Scientist: The target is bacterial large ribosomal subunit protein bL21: MATYAIVKTGGKQYKVAVGDVVKVEKLESEQGEKVSLPVALVVDGATVTTDAKALAKVAVTGEVLGHTKGPKIRIHKFKNKTGYHKRQGHRQQLTVLKVTGIA

The starting nanobody, numbered sequentially along its chain, is: QLQLVESGGGLVQPGGSLRLSCEASGFTIRYHIMGWYRQAPGKQRELVAYIYLLGDTDYADSVKGRFTISRDNAKNTVYLQMNSLRPEDTAIYYCAKLSGYTSSGRDFYWGKGTPVTVSS

Predicted starting complex, target first:
Amino acid sequence: MATYAIVKTGGKQYKVAVGDVVKVEKLESEQGEKVSLPVALVVDGATVTTDAKALAKVAVTGEVLGHTKGPKIRIHKFKNKTGYHKRQGHRQQLTVLKVTGIA
Amino acid sequence: QLQLVESGGGLVQPGGSLRLSCEASGFTIRYHIMGWYRQAPGKQRELVAYIYLLGDTDYADSVKGRFTISRDNAKNTVYLQMNSLRPEDTAIYYCAKLSGYTSSGRDFYWGKGTPVTVSS
């Protein structure tokens, strides 16, 4: 039962288990949409699956809870002391997923 | 609202070719395992082909070597190239989205279908 997977999306990897809420690189999906993402690895107890053919048929399924941006750069906080005007600076665009299944 | 709209079906002689298209709206096919199923009159719907998230494919034995599934994520469209068609390929062909795991288990979403008739 204790199962987790390594998801690859947006050029990054994320360790996830069912029930996790994770933030990944932004996906082109709507809030409430259920999406599937490919895996690089699945662990079920002592069993680790790395075989490419087996992994091709496995996905991590999640529900999109929404989209958000990553943390503001600390420089932005200092600039906030000098005026509103900017929430400028780079913020990574992210999608918040509730992981609902690994299979 | 989700939609899968199949097109490209029709009447063709044995040995002929058809290319089916399935245009999706309301979701992004990139994030789903997609496939084609078919149903002949009086028979149960059967798998024809899957295309997995990273591009691997599976085919029913009866169509291997003759049919090719592909996808174009930019056009949000899945294709089925059908070559060397036989009368037994006659069926309504359905595009399918595998919805993945939900709290209710695995779900499929089906298009309306496009009929293919192979007749001499």
């Amino acid at each position: 039962m204790a199962t987790y997977a390594i998801v690859k999306t947006g050029g990054k990897q994320y360790k996830v288990a069912v029930g996790d809420v994770v933030k990944v690189e932004k996906l082109e999906s709507e809030q409430g949409e259920k999406v599937s993402l490919p895996v690089a690895l699945v662990v079920d107890g002592a069993t680790v699956t790395t075989d490419a053919k087996a992994l091709a048929k496995v996905a991590v399924t999640g529900e999109v809870l929404g989209h958000t941006k990553g943390p503001k750069i600390r420089i932005h906080k200092f600039k906030n002391k000098t005026g509103y005007h900017k929430r400028q600076g780079h913020r990574q665009q992210l999608t918040v997923l509730k992981v609902t299944g690994i299979a | 609202q989700l939609q899968l709209v199949e097109s490209g079906g029709g009447l063709v002689q044995p040995g002929g070719s058809l290319r089916l298209s399935c245009e999706a709206s309301g979701f992004t096919i990139r994030y789903h395992i997609m496939g084609w199923y078919r149903q002949a009159p009086g028979k149960q719907r059967e798998l024809v082909a899957y295309i997995y998230l990273l591009g691997d494919t599976d085919y029913a034995d009866s169509v291997k070597g003759r049919f090719t599934i592909s996808r174009d994520n930019a056009k949000n469209t899945v294709y089925l190239q059908m070559n060397s068609l036989r009368p037994e390929d006659t069926a309504i062909y359905y595009c399918a989205k595998l919805s993945g795991y939900t709290s209710s288990g695995r779900d499929f979403y089906w298009g309306k279908g496009t009929p293919v008739t192979v007749s001499s």

All structures and binding effects here are computed rather than measured, and may be mistaken.

Is the nanobody mutant with Y31F and L53Y worth synthesizing for tighter binding?

Colleague: No, it is predicted to bind far worse. In the starting binder, Y31 in CDR1 lies against target L27, E28, V35 and L37 and hydrogen-bonds to the E28 and S36 backbones. L53 in CDR2 rests on target S36, L37, P38 and A59. The mutant cannot be placed reliably, so the lost hydroxyl, the bulkier residue at 53, or both could be responsible.

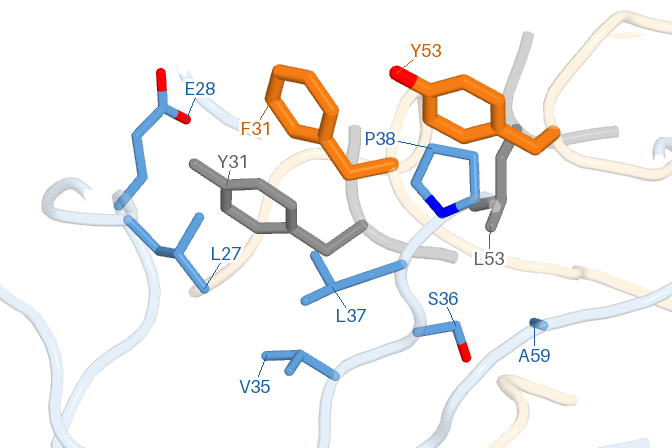
Y31F and L53Y, with old side chains gray, new ones orange, and target residues including L27, E28 and P38 blue. These views use one predicted model apiece and draw its polar contacts as dashes; the text goes by what most predictions agree on, which may be fewer bonds.

Scientist: Consider H32N. Does it raise, lower or preserve binding?

Colleague: It raises predicted binding and becomes the incumbent. This CDR1 histidine only grazes target E33, K34 and V35, and asparagine just brushes K34. Binder T28 gains a hydrogen bond to target E33, so the smaller residue may let the loop settle better.

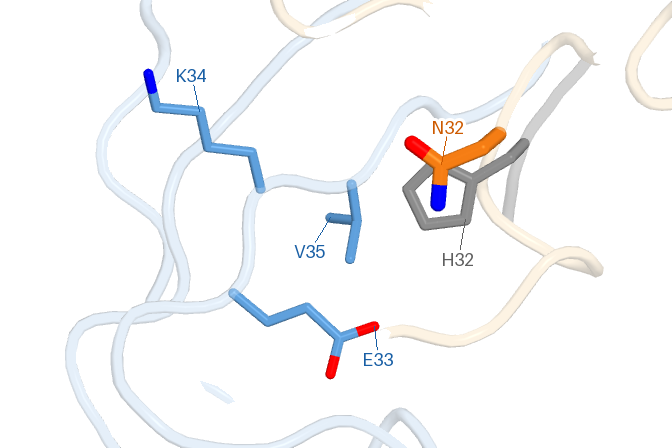
H32N beside target E33, K34 and V35.

Scientist: Does T28A strengthen the binder's hold?

Colleague: No, modelled binding stays roughly level, and T28 remains. Alanine loses the side-chain hydrogen bonds to target E33 and the E28 backbone, but keeps a backbone bond to E33. This CDR1 hydroxyl apparently adds little.

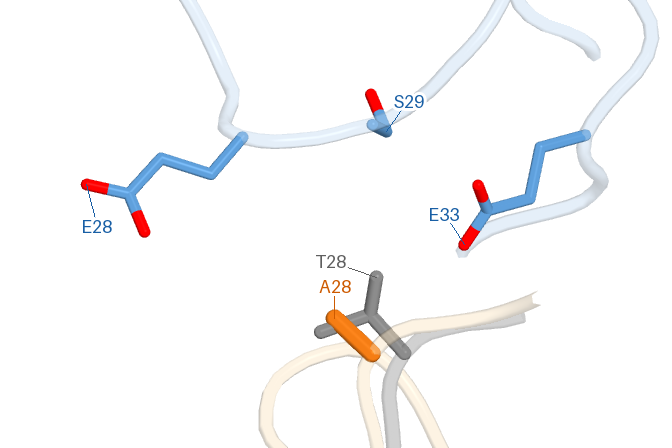
T28A near target E28, S29 and E33.

Scientist: Is Y31N with I33L worth making?

Colleague: No, expected binding is far weaker, and no dependable bound structure emerges. Binder I33 hardly reaches target A59, whereas Y31 covers the hydrophobic L27, V35 and L37 patch. Replacing that ring with a small polar group is the likelier cause, though neither substitution is isolated.

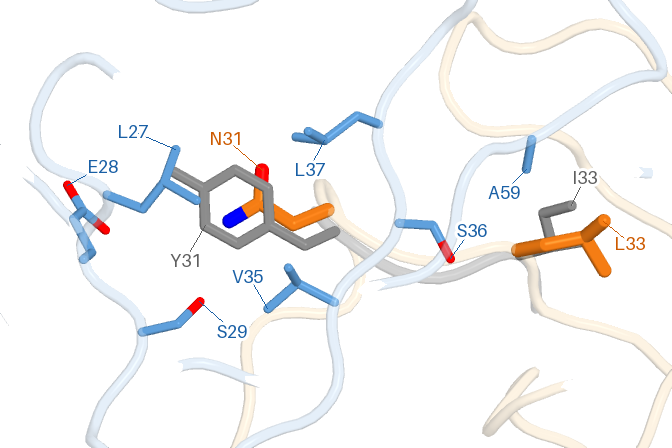
Y31N and I33L with target L27, V35, L37 and A59.

Scientist: What do F27R and D56A together do to binding?

Colleague: They raise it in the predictions, and both enter the incumbent. In CDR1, F27 leans on target E33; arginine keeps that contact and adds salt bridges to E30 and E33. In CDR2, D56 touches target A56, while alanine also reaches target K57. Binder N32 gains a bond to the target K34 backbone, although T28 lets go of target E33 and Y31 of target L37. Either charge pairing or a snugger CDR2 could explain the gain.

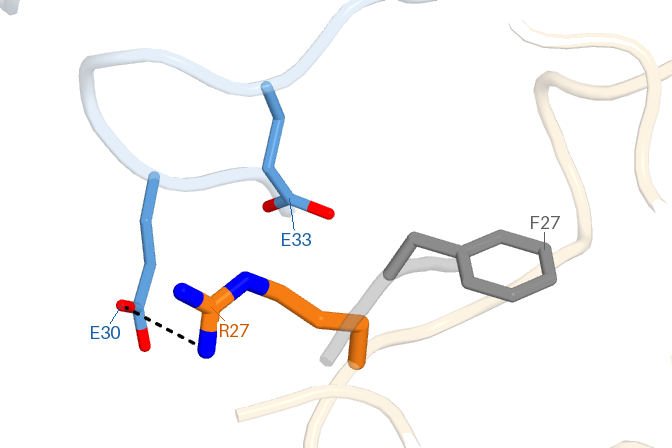
F27R beside target E30 and E33.

Scientist: Does L53S tighten binding?

Colleague: No, computed binding becomes far weaker. Leucine sits against target S36, L37 and P38, and with serine the binder has no trustworthy placement. A short polar side chain probably cannot cover this largely nonpolar spot.

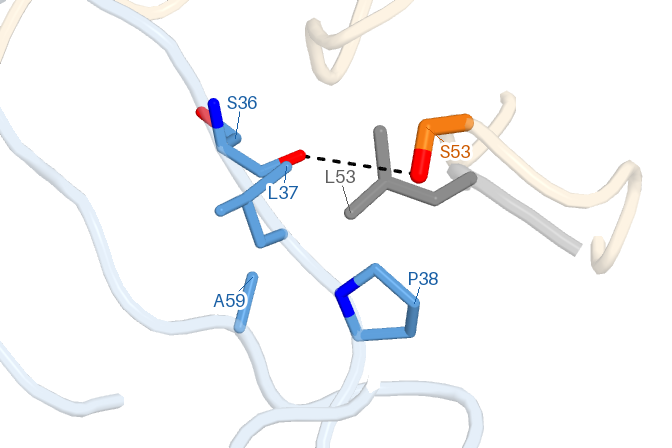
L53S with target S36, L37, P38 and A59.

Scientist: Would R27F with I33Q merit synthesis?

Colleague: No, it is predicted to bind worse. Phenylalanine still touches target E33 but forfeits the salt bridges to E30 and E33, while glutamine merely skims target K57 and A59. Binder N32 and A56 also lose contacts, though T28 and Y101 gain hydrogen bonds. This fits a preference for positive charge at 27, but glutamine may share the blame.

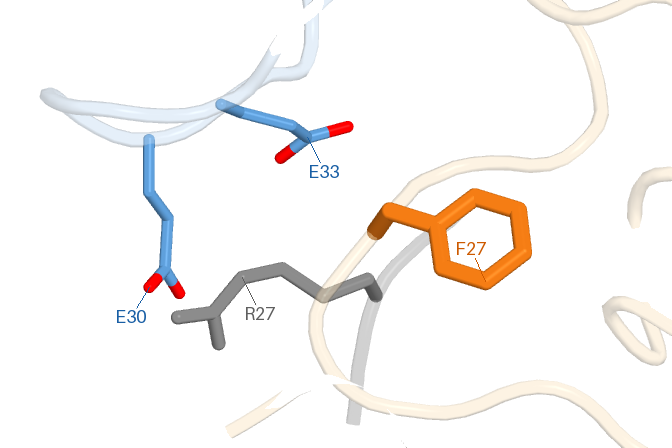
R27F beside target E30 and E33.

Scientist: Take Y31W. Does binding rise, fall or hold?

Colleague: It falls in the model, so tyrosine stays. Tryptophan keeps the backbone pairing with target S36 and extends the packing to L37, but hydrogen-bonds to the E28 side chain instead of its backbone. Tyrosine's shape and hydroxyl position may simply fit better.

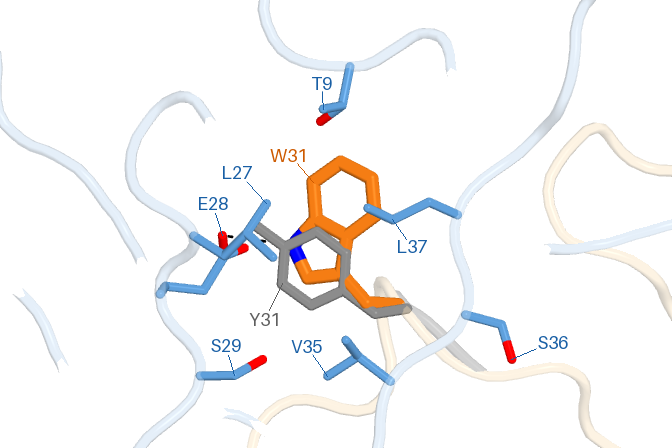
Y31W among target L27, E28, V35, S36 and L37.

Scientist: Do Y31L and I33A strengthen the interaction?

Colleague: No, predicted binding is far weaker; but the preceding mutant sets the incumbent for that comparison, so it needs explaining first.

Scientist: Then is L53M with S99D worth synthesizing?

Colleague: Likely yes: predicted binding improves, and both are carried forward. Methionine retains leucine's contacts with target S36, L37 and P38 and also reaches A59. In CDR3, S99 scarcely meets target K34 and T61, whereas aspartate settles against K34, plausibly helped by their opposite charges. Binder I33 now touches target S36 too. Neither substitution can take sole credit.

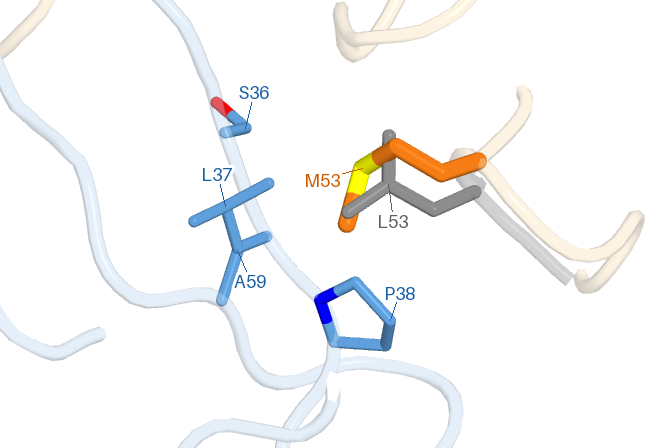
L53M with target S36, L37, P38 and A59.

Scientist: Against that incumbent, how do Y31L and I33A change the hold?

Colleague: They greatly weaken it in the predictions. Leucine keeps contact with target L27 and V35 and the S36 backbone pairing, but loses both packing and hydrogen bonding at E28. Alanine largely withdraws from target S36. New contacts from binder Y52 to target K57, and from L98 and Y101 to target T61, apparently cannot compensate.

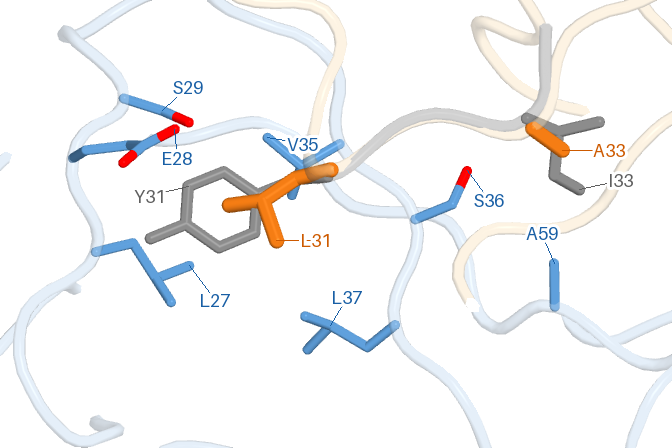
Y31L and I33A with target L27, E28, V35 and S36.

Scientist: Consider N32H with M53L. Which way does binding move?

Colleague: Predicted binding drops. Histidine keeps the bond to the target K34 backbone, adds one to E33 and presses against E33 and V35, while leucine gives up target A59. The added contacts do not explain a decline, but the result agrees with the earlier preference for N32.

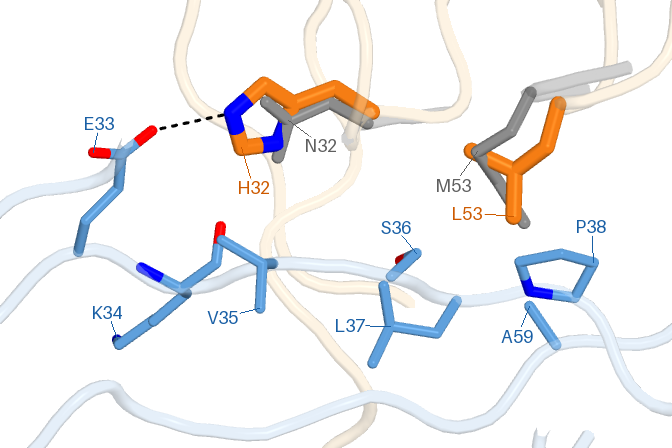
M53L and N32H with target E33, K34, V35, P38 and A59.

Scientist: Does A56L with Y101M strengthen binding?

Colleague: No, it is expected to be far weaker. Leucine still meets target A56 and K57, and methionine in CDR3 meets target A103, as tyrosine does. However, binder T57 loses its backbone bond to target K57, D58 its packing there, and I33 its contact with target S36. Bulk at 56 may displace CDR2, though losing the aromatic ring could also matter.

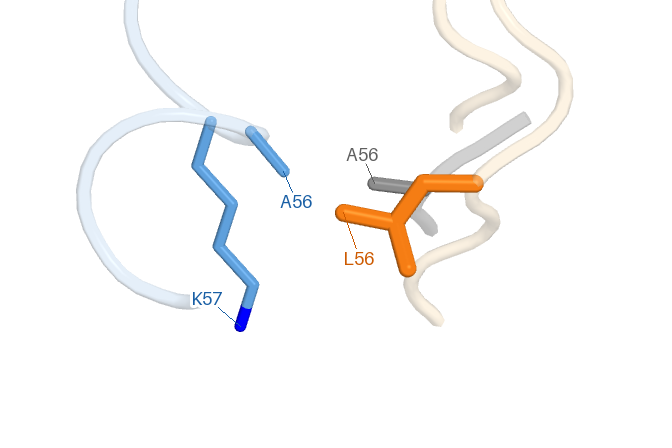
Binder A56L beside target A56 and K57.

Scientist: Is N32H with A56E a good candidate for tighter binding?

Colleague: No, it is predicted to bind far worse. Histidine again adds contacts with target E33 and V35. Glutamate reaches target K53 as well as A56 and K57, but binder T57 again loses its backbone bond. The nearby lysines should suit an acid, so size may be the difficulty, alongside any cost from histidine.

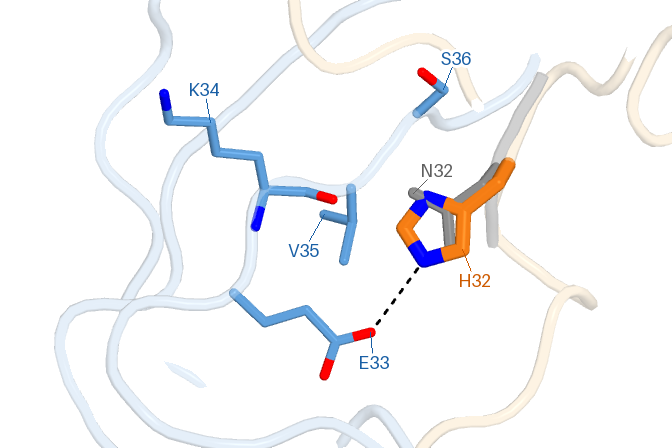
N32H near target E33, K34, V35 and S36.

Scientist: Does D58N raise, lower or preserve binding?

Colleague: It roughly preserves modelled binding, and the incumbent stands. This CDR2 residue trades its salt bridge with target K57 for a hydrogen bond and still lies against it. Binder R30 also loses its salt bridge to target E28, so neither pairing looks essential.

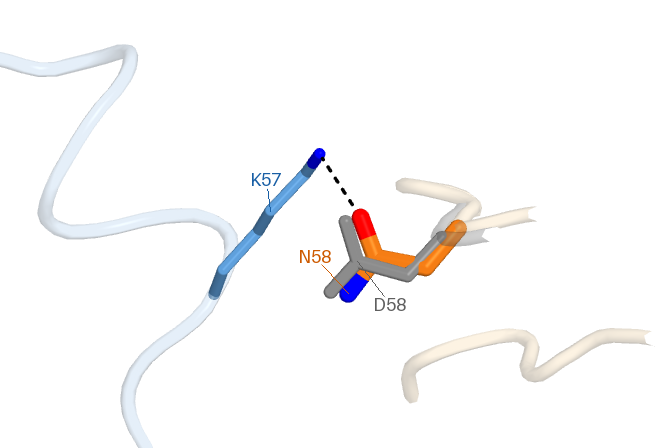
D58N beside target K57.

Scientist: Do R30N and L54M improve the grip?

Colleague: No, computed binding weakens. Asparagine in CDR1 replaces the salt bridge to target E28 with a glancing contact, while methionine in CDR2 touches target P38 as leucine does. Lost charge could matter, but that bridge disappears harmlessly with D58N, so methionine may contribute.

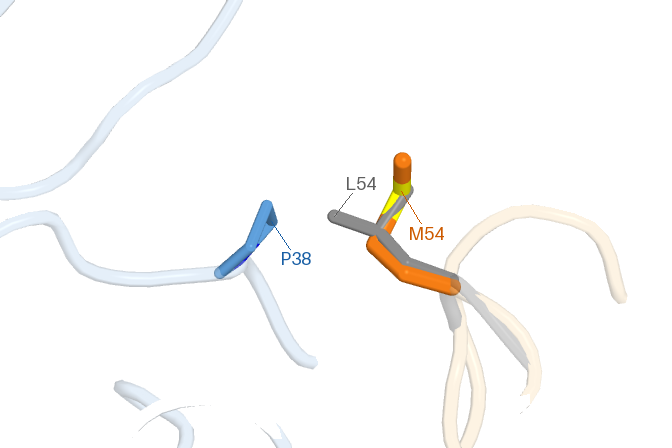
L54M beside target P38.

Scientist: Is M53L with D58E worth synthesizing?

Colleague: Probably not; predicted binding looks unchanged, so neither is kept. Leucine loses target A59, glutamate drops the salt bridge and only grazes target K57, and binder I33 leaves target S36. Unless the substitutions offset each other, these contacts seem dispensable.

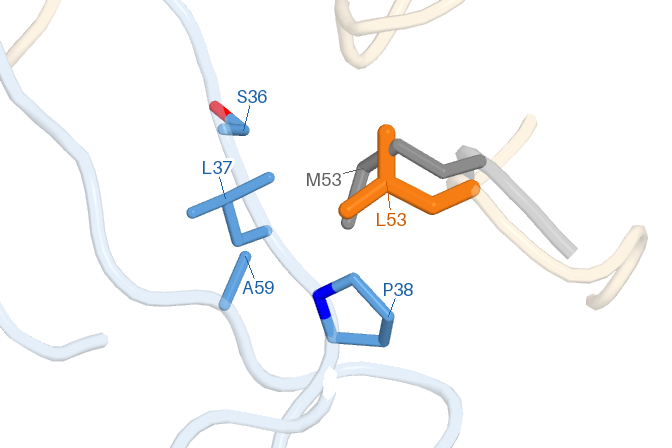
M53L with target S36, L37, P38 and A59.

Scientist: Which design ranks best overall?

Colleague: The one carrying F27R, H32N, L53M, D56A and S99D, which has a confidently modelled interface and is predicted to bind far better than the start: QLQLVESGGGLVQPGGSLRLSCEASGRTIRYNIMGWYRQAPGKQRELVAYIYMLGATDYADSVKGRFTISRDNAKNTVYLQMNSLRPEDTAIYYCAKLDGYTSSGRDFYWGKGTPVTVSS

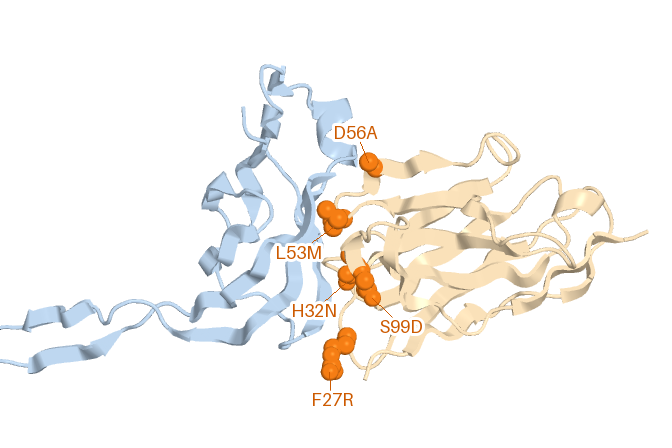
The final complex, with the target pale blue, the binder pale orange and side chains that differ from the start as orange spheres.

Scientist: What does this target want from a binder?

Colleague: The predictions favor two anchors: tyrosine at binder position 31, covering target L27 and V35 while bonding to the E28 and S36 backbones, and methionine or leucine at 53, against target S36, L37 and P38. They also prefer asparagine to histidine at 32.

Paired substitutions give less certain support to binder R27 and R30 near the target's glutamates, though R27 only packs against E33 in the final model. The same caution applies to binder D99 by target K34 and a small alanine at 56. The binder's T28 hydroxyl and D58 charge look optional. The predictions argue against replacing Y31, putting a small polar residue at 53 and, more tentatively, enlarging 56.